The target was HepA, a heterocyst differentiation ATP-binding protein from Rhodobacterales, or possibly one domain of it. Its site was a mostly helical surface bordered by loop residues, and the binder was a nanobody.

Target sequence: MTEPDLRARLTLLPQRTALVAGSIRKNLALSRDDLDDTEAWAALQAAALDGVIRAKGGLDAPLGEAGAGLSGGEARRLALARALLRRPRVLLLDEPTEGLDPVTAARALHGIRAYLPDAAILTTSHRSAELGWADRVILLT

Starting nanobody: EVQLVESGGGVVQPGGSLRLSCVASRITFGDNAFAWYRQTPGNQRDWLATIFSSGYTRYADSVKGRFTVSRDNAKNTVYLQMNSLRPEDTALYYCRDDVNDYWGQGTLVTVSS

Modelled complex:
């Protein structure tokens, strides 16, 4: 894999995320031109957000500027779903379960692996759930 | 407690077909994603295919075009249809509930003359 190929397959999910006004679908479609509904819902399931989006009226539910209509945690999980849809070979996550209750955190961690079972996933973490989920842990002093 | 029970393994000739089943109990089957893995002695479990609650599927390159994962929510069952089987497909096959990280006991597939 060349350096340009690696850069195209690398995705970073920062703590702060940019969402656009419109709909859930519009935000998810930013990841790819050929998004269909079954994959969109799979990415939402992987981010532990599918239940929330169904309750709001589905993929065409409206979304305001900066994600108005979602909580901060929900907005971050929508951005996670969008990152998964890019189908990266390498995914970089900065504190991916921060602010989530333990059940939702576990669902999201398992969902990331289910959606990207063959990707390399690097995460920063101080949480026990993320440490238990990782294949390897490296302590930085 | 969740149980996953695989079945349908057996001995088949090269080029043959098998359909594996994985029956799940004591969970809300329709809300979960399921995957198939296989393992040969001394090796890690290899991911083969995943099916999400929406019906979206993903496949490992090694089985794309030969294996098909499907689900029947009414029967709480996930299937793996395996066609054009090869000797290197010989392995213990596992079903996994990816949402809850539960594994079945496995079903053995042997592809040999």
């Amino acid at each position: 894999m060349t350096e340009p190929d690696l850069r195209a397959r690398l995705t970073l999910l920062p703590q702060r995320t940019a969402l656009v006004a419109g709909s859930i679908r519009k935000n998810l479609a930013l990841s790819r031109d050929d998004l269909d509904d079954t994959e969109a819902w799979a990415a939402l399931q992987a981010a532990a957000l599918d239940g929330v989006i169904r309750a709001k009226g589905g993929l065409d539910a409206p979304l305001g500027e900066a994600g108005a209509g979602l909580s901060g945690g929900e907005a971050r999980r929508l951005a996670l779903a969008r990152a998964l849809l890019r189908r990266p070979r390498v995914l970089l996550l900065d504190e991916p379960t921060e602010g989530l209750d333990p059940v939702t955190a576990a669902r999201a961690l398992h969902g990331i692996r289910a959606y990207l079972p063959d990707a390399a996933i690097l995460t920063t973490s101080h949480r026990s759930a993320e440490l238990g989920w990782a294949d390897r842990v490296i302590l930085l002093t | 407690e969740v149980q996953l029970v695989e079945s349908g393994g057996g001995v088949v000739q090269p080029g043959g077909s098998l359909r594996l089943s994985c029956v799940a109990s004591r969970i809300t089957f329709g809300d979960n994603a399921f995957a198939w893995y296989r393992q040969t002695p001394g090796n890690q479990r290899d991911w083969l295919a995943t099916i999400f609650s929406s019906g979206y599927t993903r496949y490992a390159d090694s089985v794309k075009g030969r294996f098909t994962v499907s689900r029947d929510n009414a029967k709480n069952t996930v299937y793996l249809q395996m066609n054009s089987l090869r000797p290197e497909d010989t392995a213990l096959y596992y079903c996994r509930d990816d949402v809850n990280d539960y594994w079945g006991q496995g079903t053995l597939v042997t592809v040999s003359s």

All structures and binding outcomes here were computed, and none was measured in an assay. Residues are numbered sequentially along each chain, not by an antibody scheme.

At the start, the binder's CDR2 loop lay against the target's Thr38, Glu39, Ala42, Gln45 and Tyr115, and CDR1 also reached Gln45. CDR3 met the target's Arg107, His110 and Ala114, while framework Trp47 rested on target Pro117. Each variant was built on the current lead, initially this design, and compared with it.

The first swap, Y56F in CDR2, left the prediction about level. The binder's Tyr56 had hydrogen-bonded to target Glu39 and Arg87. Phenylalanine lost those bonds but kept the ring against Thr38, Glu39, Ala42 and Tyr115, suggesting that the hydroxyl added little. The starting design remained the current lead.

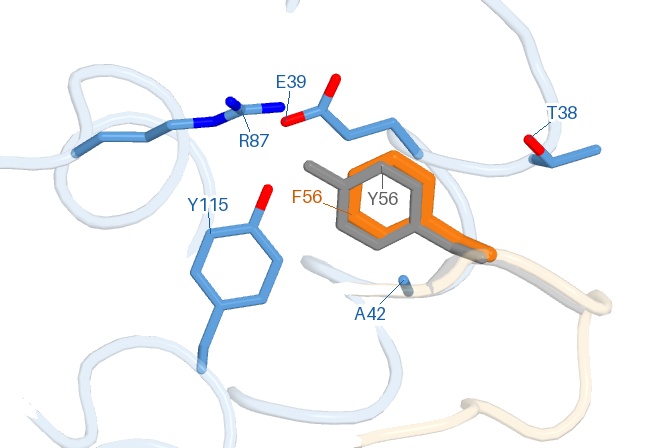
Y56F beside target Thr38, Glu39, Ala42, Arg87 and Tyr115, with the old side chain gray, the new one orange and target residues blue. The close-ups each come from a single predicted structure, whose polar contacts are dashed; the text follows the consensus of the predictions, so the two can differ.

D31S with F52I came out far behind in the prediction. The binder's Asp31 had made a backbone hydrogen bond to target Gln45, and its Phe52 had covered target Ala42, Ala114 and Tyr115. The variant could not be placed reliably. Losing the broad aromatic face was a plausible cause, but neither swap was tested alone.

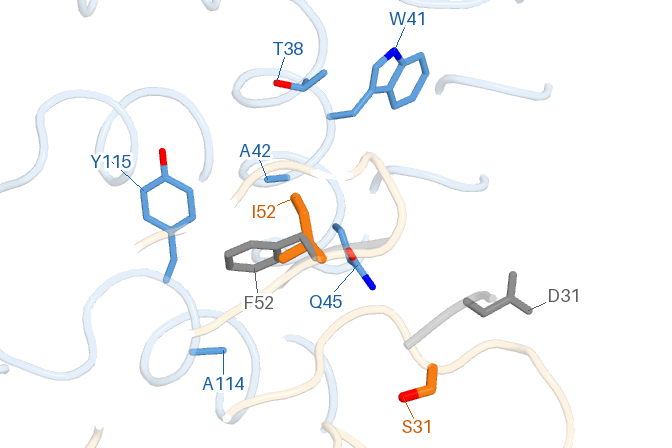
F52I and D31S laid onto the earlier design's pose, near target Ala42, Gln45, Ala114 and Tyr115.

A variant combining S53R, Y56D and D98S was expected to be a much weaker binder. Its position on the target was uncertain, leaving only the old contacts as evidence. Binder Ser53 had hydrogen-bonded to target Gln45, and binder Asp98 had touched target Ala114. Y56D also traded a well-packed ring for an acid that target Glu39 might repel.

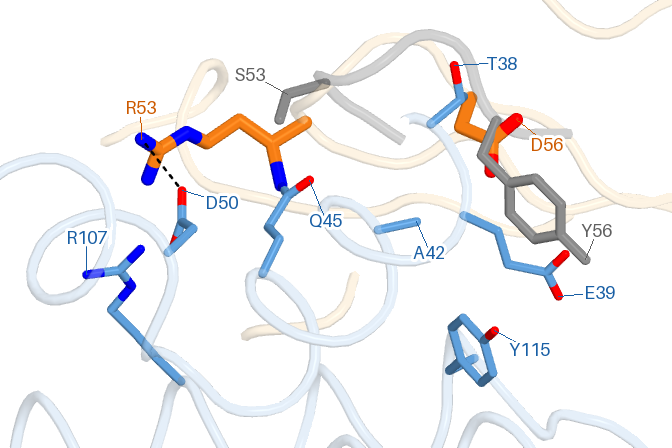
Y56D and S53R with target Thr38, Glu39, Gln45, Asp50 and Tyr115.

Together, N32H, D98M and D101N came out ahead in the prediction. In CDR3, Met98 lay against target Arg113 as well as Ala114, plausibly because a long, uncharged side chain suited that patch better than aspartate. Binder position 32 still only grazed target Gln45, and position 101 stayed on target His110. The credit could not be divided, and all three swaps entered the current lead.

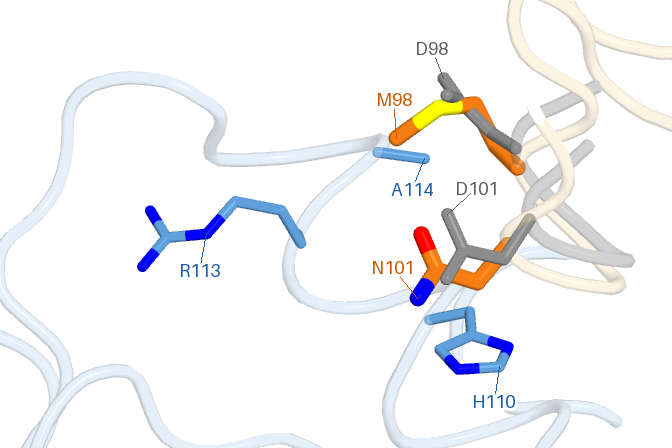
D98M and D101N beside target His110, Arg113 and Ala114.

Pairing D31Y with R58Y gave a much weaker predicted binder. Position 31 kept its backbone bond to target Gln45. The binder's Tyr58 rested on target Arg87 and Pro117, but lacked arginine's hydrogen bond to the backbone of target Tyr115. That bond may have been worth the like charge near Arg87, although D31Y could also have contributed.

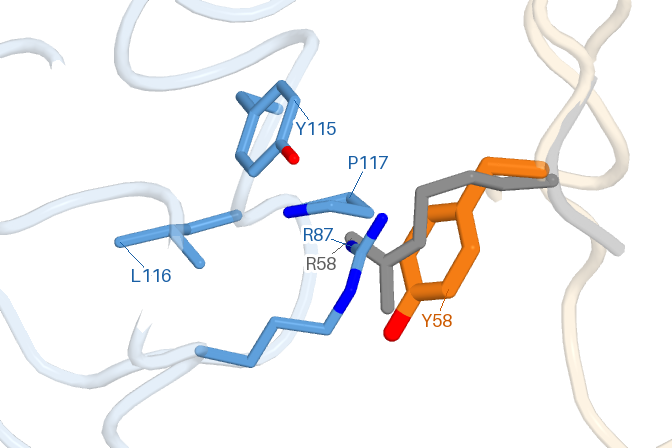
R58Y near target Arg87, Tyr115, Leu116 and Pro117.

Y56Q alone fell far behind in the prediction, and no dependable bound arrangement emerged. Glutamine can form hydrogen bonds but offers no flat ring to lay across target Thr38, Glu39, Ala42 and Tyr115. Read beside Y56F, this pointed to the ring as the useful part of tyrosine.

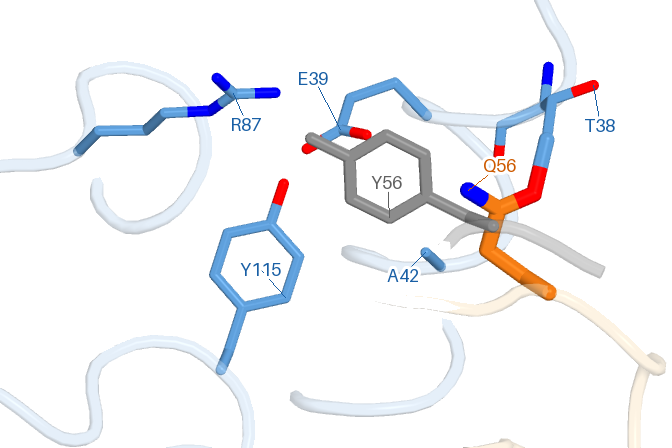
Y56Q with target Thr38, Glu39, Ala42, Arg87 and Tyr115.

Y56F returned alongside V99T, and this variant was expected to be a stronger binder. The binder's Phe56 again kept the ring contacts without the hydrogen bonds, while Thr99 leaned on target Arg107 as valine had. Since Y56F had earlier been neutral, V99T was the likelier contributor, perhaps because a polar group of similar size suited a charged neighbor. Both swaps were carried forward.

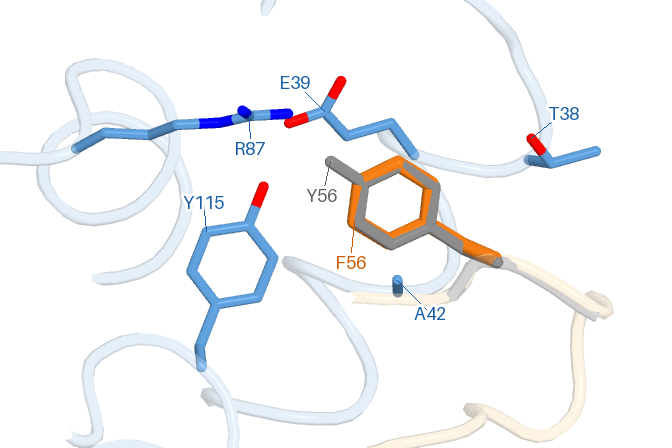
Y56F among target Thr38, Glu39, Ala42, Arg87 and Tyr115.

S54L plus N101T landed far behind the current lead in the prediction. The binder's Ser54 had hydrogen-bonded to the backbone of target Thr38, whereas leucine, with no hydroxyl, lay against target Trp41. Binder Thr101 still touched target His110 but lacked the hydrogen bond that Asn101 made in the current lead. Either lost bond could have mattered.

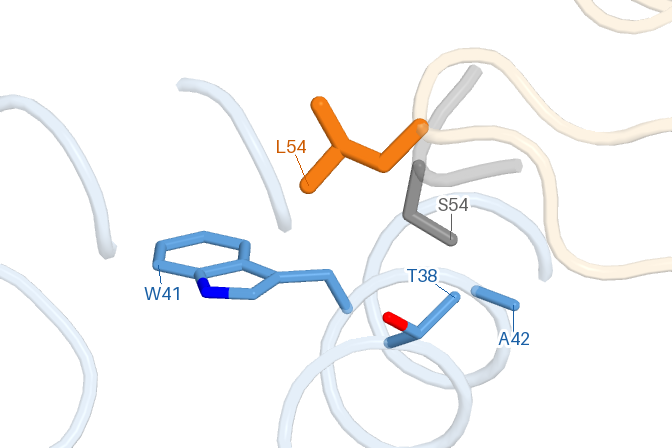
S54L beside target Thr38, Trp41 and Ala42.

Three adjacent CDR2 swaps, F52Y, S53Y and S54K, were predicted to weaken binding greatly. Binder Tyr53 reached the target's Trp41 and Arg54, and binder Asp31 gained a salt bridge to that arginine. However, the bond to target Thr38 disappeared, binder positions 52 and 98 left target Ala114, and Phe56 left target Tyr115. The added bulk seemed to have shifted the binder off its original contacts.

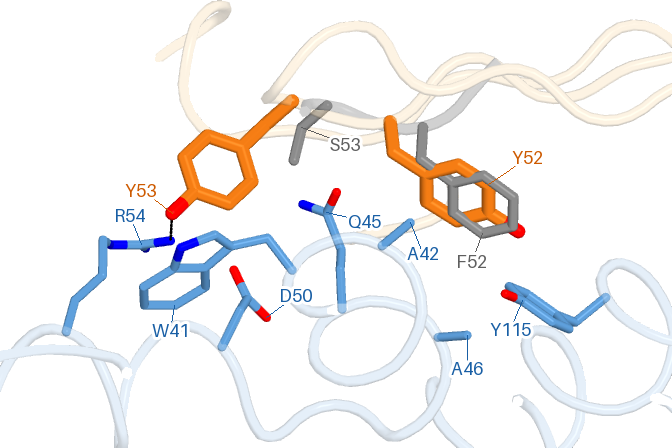
F52Y and S53Y near target Trp41, Ala42, Gln45, Arg54 and Tyr115.

The prediction put the combination of S53Q, R58T and N101K far behind. Binder Gln53 bonded to target Arg54 but retained only the backbone bond to target Gln45. The binder's short Thr58 made no lasting contact, giving up the bond to target Tyr115, while Lys101 stayed on target His110 without a hydrogen bond. The new bond apparently did not repay these losses.

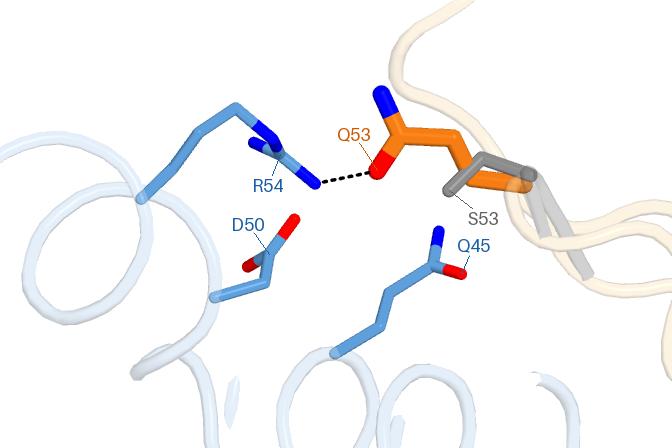
S53Q with target Gln45, Asp50 and Arg54.

With S54Y and F56L, the nanobody was expected to be a much weaker binder. Its Tyr54 exchanged the bond to target Thr38 for bonds to target Asp50 and Arg54, and its Leu56 fell short of target Tyr115. Binder Arg58 gained a salt bridge to target Glu39, but new polar contacts, which must compete with water, seemed a poor substitute for the original fit.

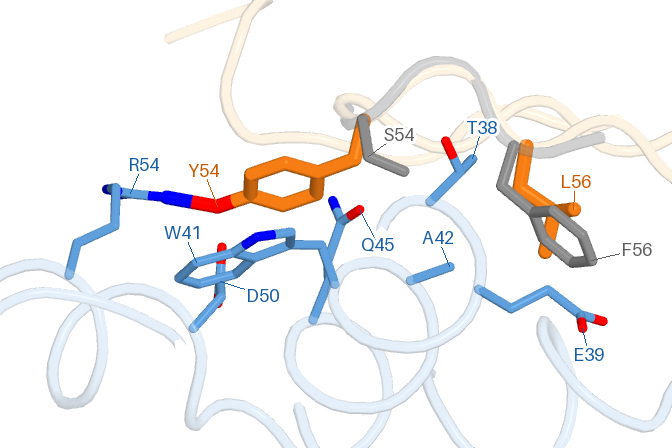
S54Y and F56L near target Thr38, Glu39, Trp41, Asp50 and Arg54.

The single swap T99Q came out behind in the prediction. The binder's Thr99 had lain against target Arg107, whereas the longer glutamine met target Gln45 instead. Valine and threonine had both kept the Arg107 contact, so a compact, branched side chain appeared to fit here.

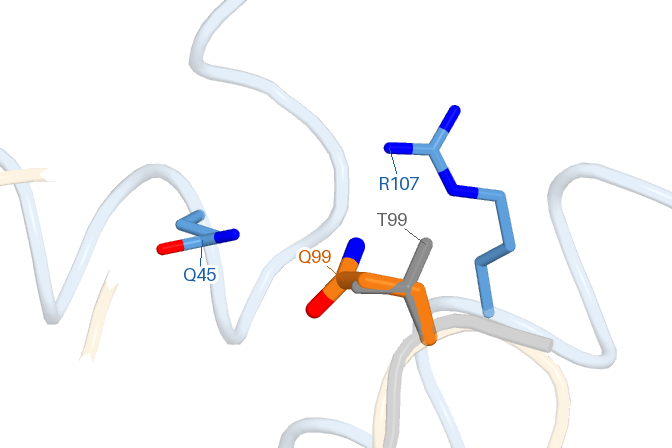
T99Q with target Gln45 and Arg107.

A33I, in CDR1, was expected to make a stronger binder. Alanine had scarcely reached target Gln45, but isoleucine settled against both Gln45 and Ala114, probably filling spare room between them. Binder Thr99 also gained a backbone hydrogen bond to target His110, while Phe52 gave up its contact with Ala114. This variant became the current lead.

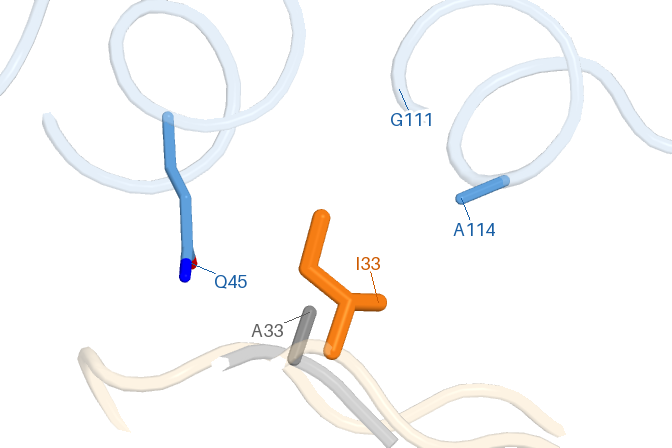
A33I beside target Gln45, Gly111 and Ala114.

A variant carrying S54T, F56L and N100T trailed far behind in the prediction. Binder Thr54 preserved the bond to the target's Thr38 backbone, and position 100 still only brushed target His110. Binder Leu56, however, touched just Glu39, losing target Thr38, Ala42 and Tyr115. That lost packing was the likeliest cause, even though binder Arg58 again gained a salt bridge to Glu39.

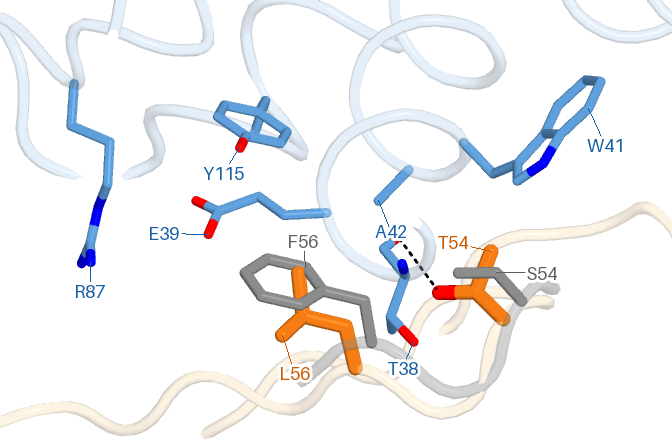
F56L and S54T with target Thr38, Glu39, Trp41, Ala42 and Tyr115.

F56R on its own yielded a weaker predicted binder. The new arginine formed a salt bridge with target Glu39 and still lay along Thr38 and Ala42. It also lost target Tyr115 and brought positive charge close to target Arg87, costs that presumably outweighed the charge pairing.

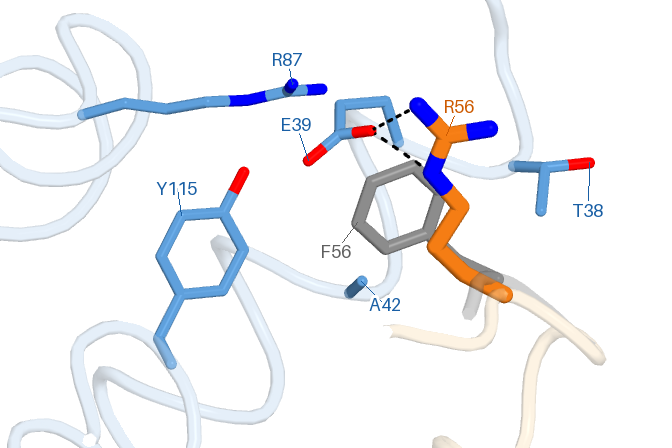
F56R among target Thr38, Glu39, Ala42, Arg87 and Tyr115.

S53R, S54W and N100A together came out behind in the prediction. Binder Arg53 paired with target Asp50, but sat near the like-charged target Arg54 and kept only the backbone bond to Gln45. Binder Trp54 rested on that target arginine, away from Thr38, while position 100 remained marginal. The serines' lost hydrogen bonds offered a reasonable explanation.

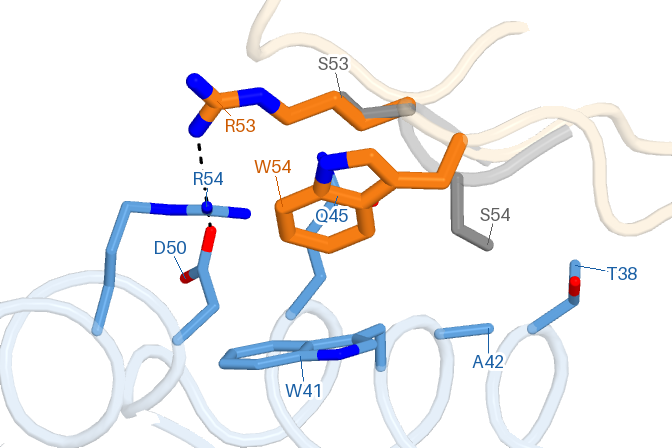
S54W and S53R near target Thr38, Gln45, Asp50 and Arg54.

After I33R, binding was expected to be far weaker. Arginine kept isoleucine's contact with target Ala114 but not with Gln45. The disturbance spread, as binder Ser53 lost its backbone bond to Gln45 and binder Thr99 lost its hold on target Arg107 and His110. A long, charged side chain probably could not fit the space that isoleucine filled.

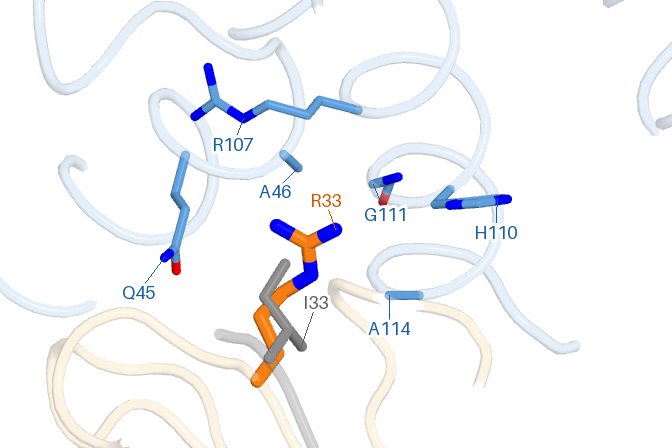
I33R with target Gln45, Arg107, His110 and Ala114.

The best design overall carried N32H, A33I, Y56F, D98M, V99T and D101N. It came out far ahead of the start in the prediction, with a confidently modelled interface.

Final nanobody: EVQLVESGGGVVQPGGSLRLSCVASRITFGDHIFAWYRQTPGNQRDWLATIFSSGFTRYADSVKGRFTVSRDNAKNTVYLQMNSLRPEDTALYYCRDMTNNYWGQGTLVTVSS

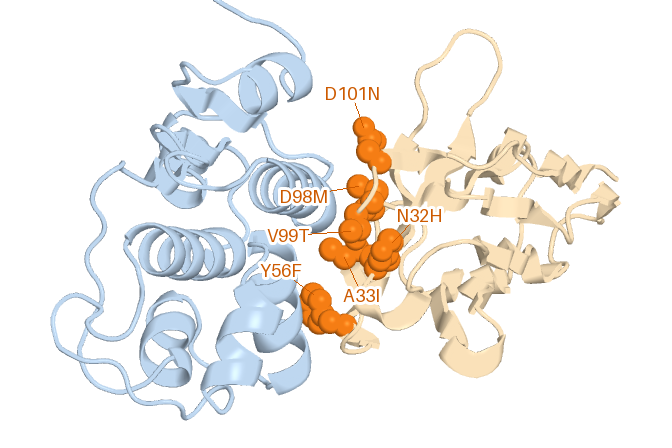
The whole final complex, with the target pale blue, the binder pale orange and side chains that differ from the start as orange spheres.

Against this target, the predictions favored aromatic rings at binder positions 52 and 56, covering target Ala42 and Tyr115. The evidence was firmest at 56, where the hydroxyl was dispensable but glutamine and arginine fell behind. They also favored keeping the binder's small Ser53 and Ser54 and its long Arg58, which hydrogen-bonded to target Gln45 and the backbones of Thr38 and Tyr115, respectively. These three positions, like 52, were only changed alongside others.

Around target Ala114, the favored binder offered hydrophobic side chains: isoleucine at 33 and, less certainly, methionine at 98. Compact, neutral polar residues at 99 and 101 faced target Arg107 and His110. The predictions argued against bulk at 53 and 54, arginine at 33, glutamine at 99, and new salt bridges gained at the cost of existing packing and hydrogen bonds.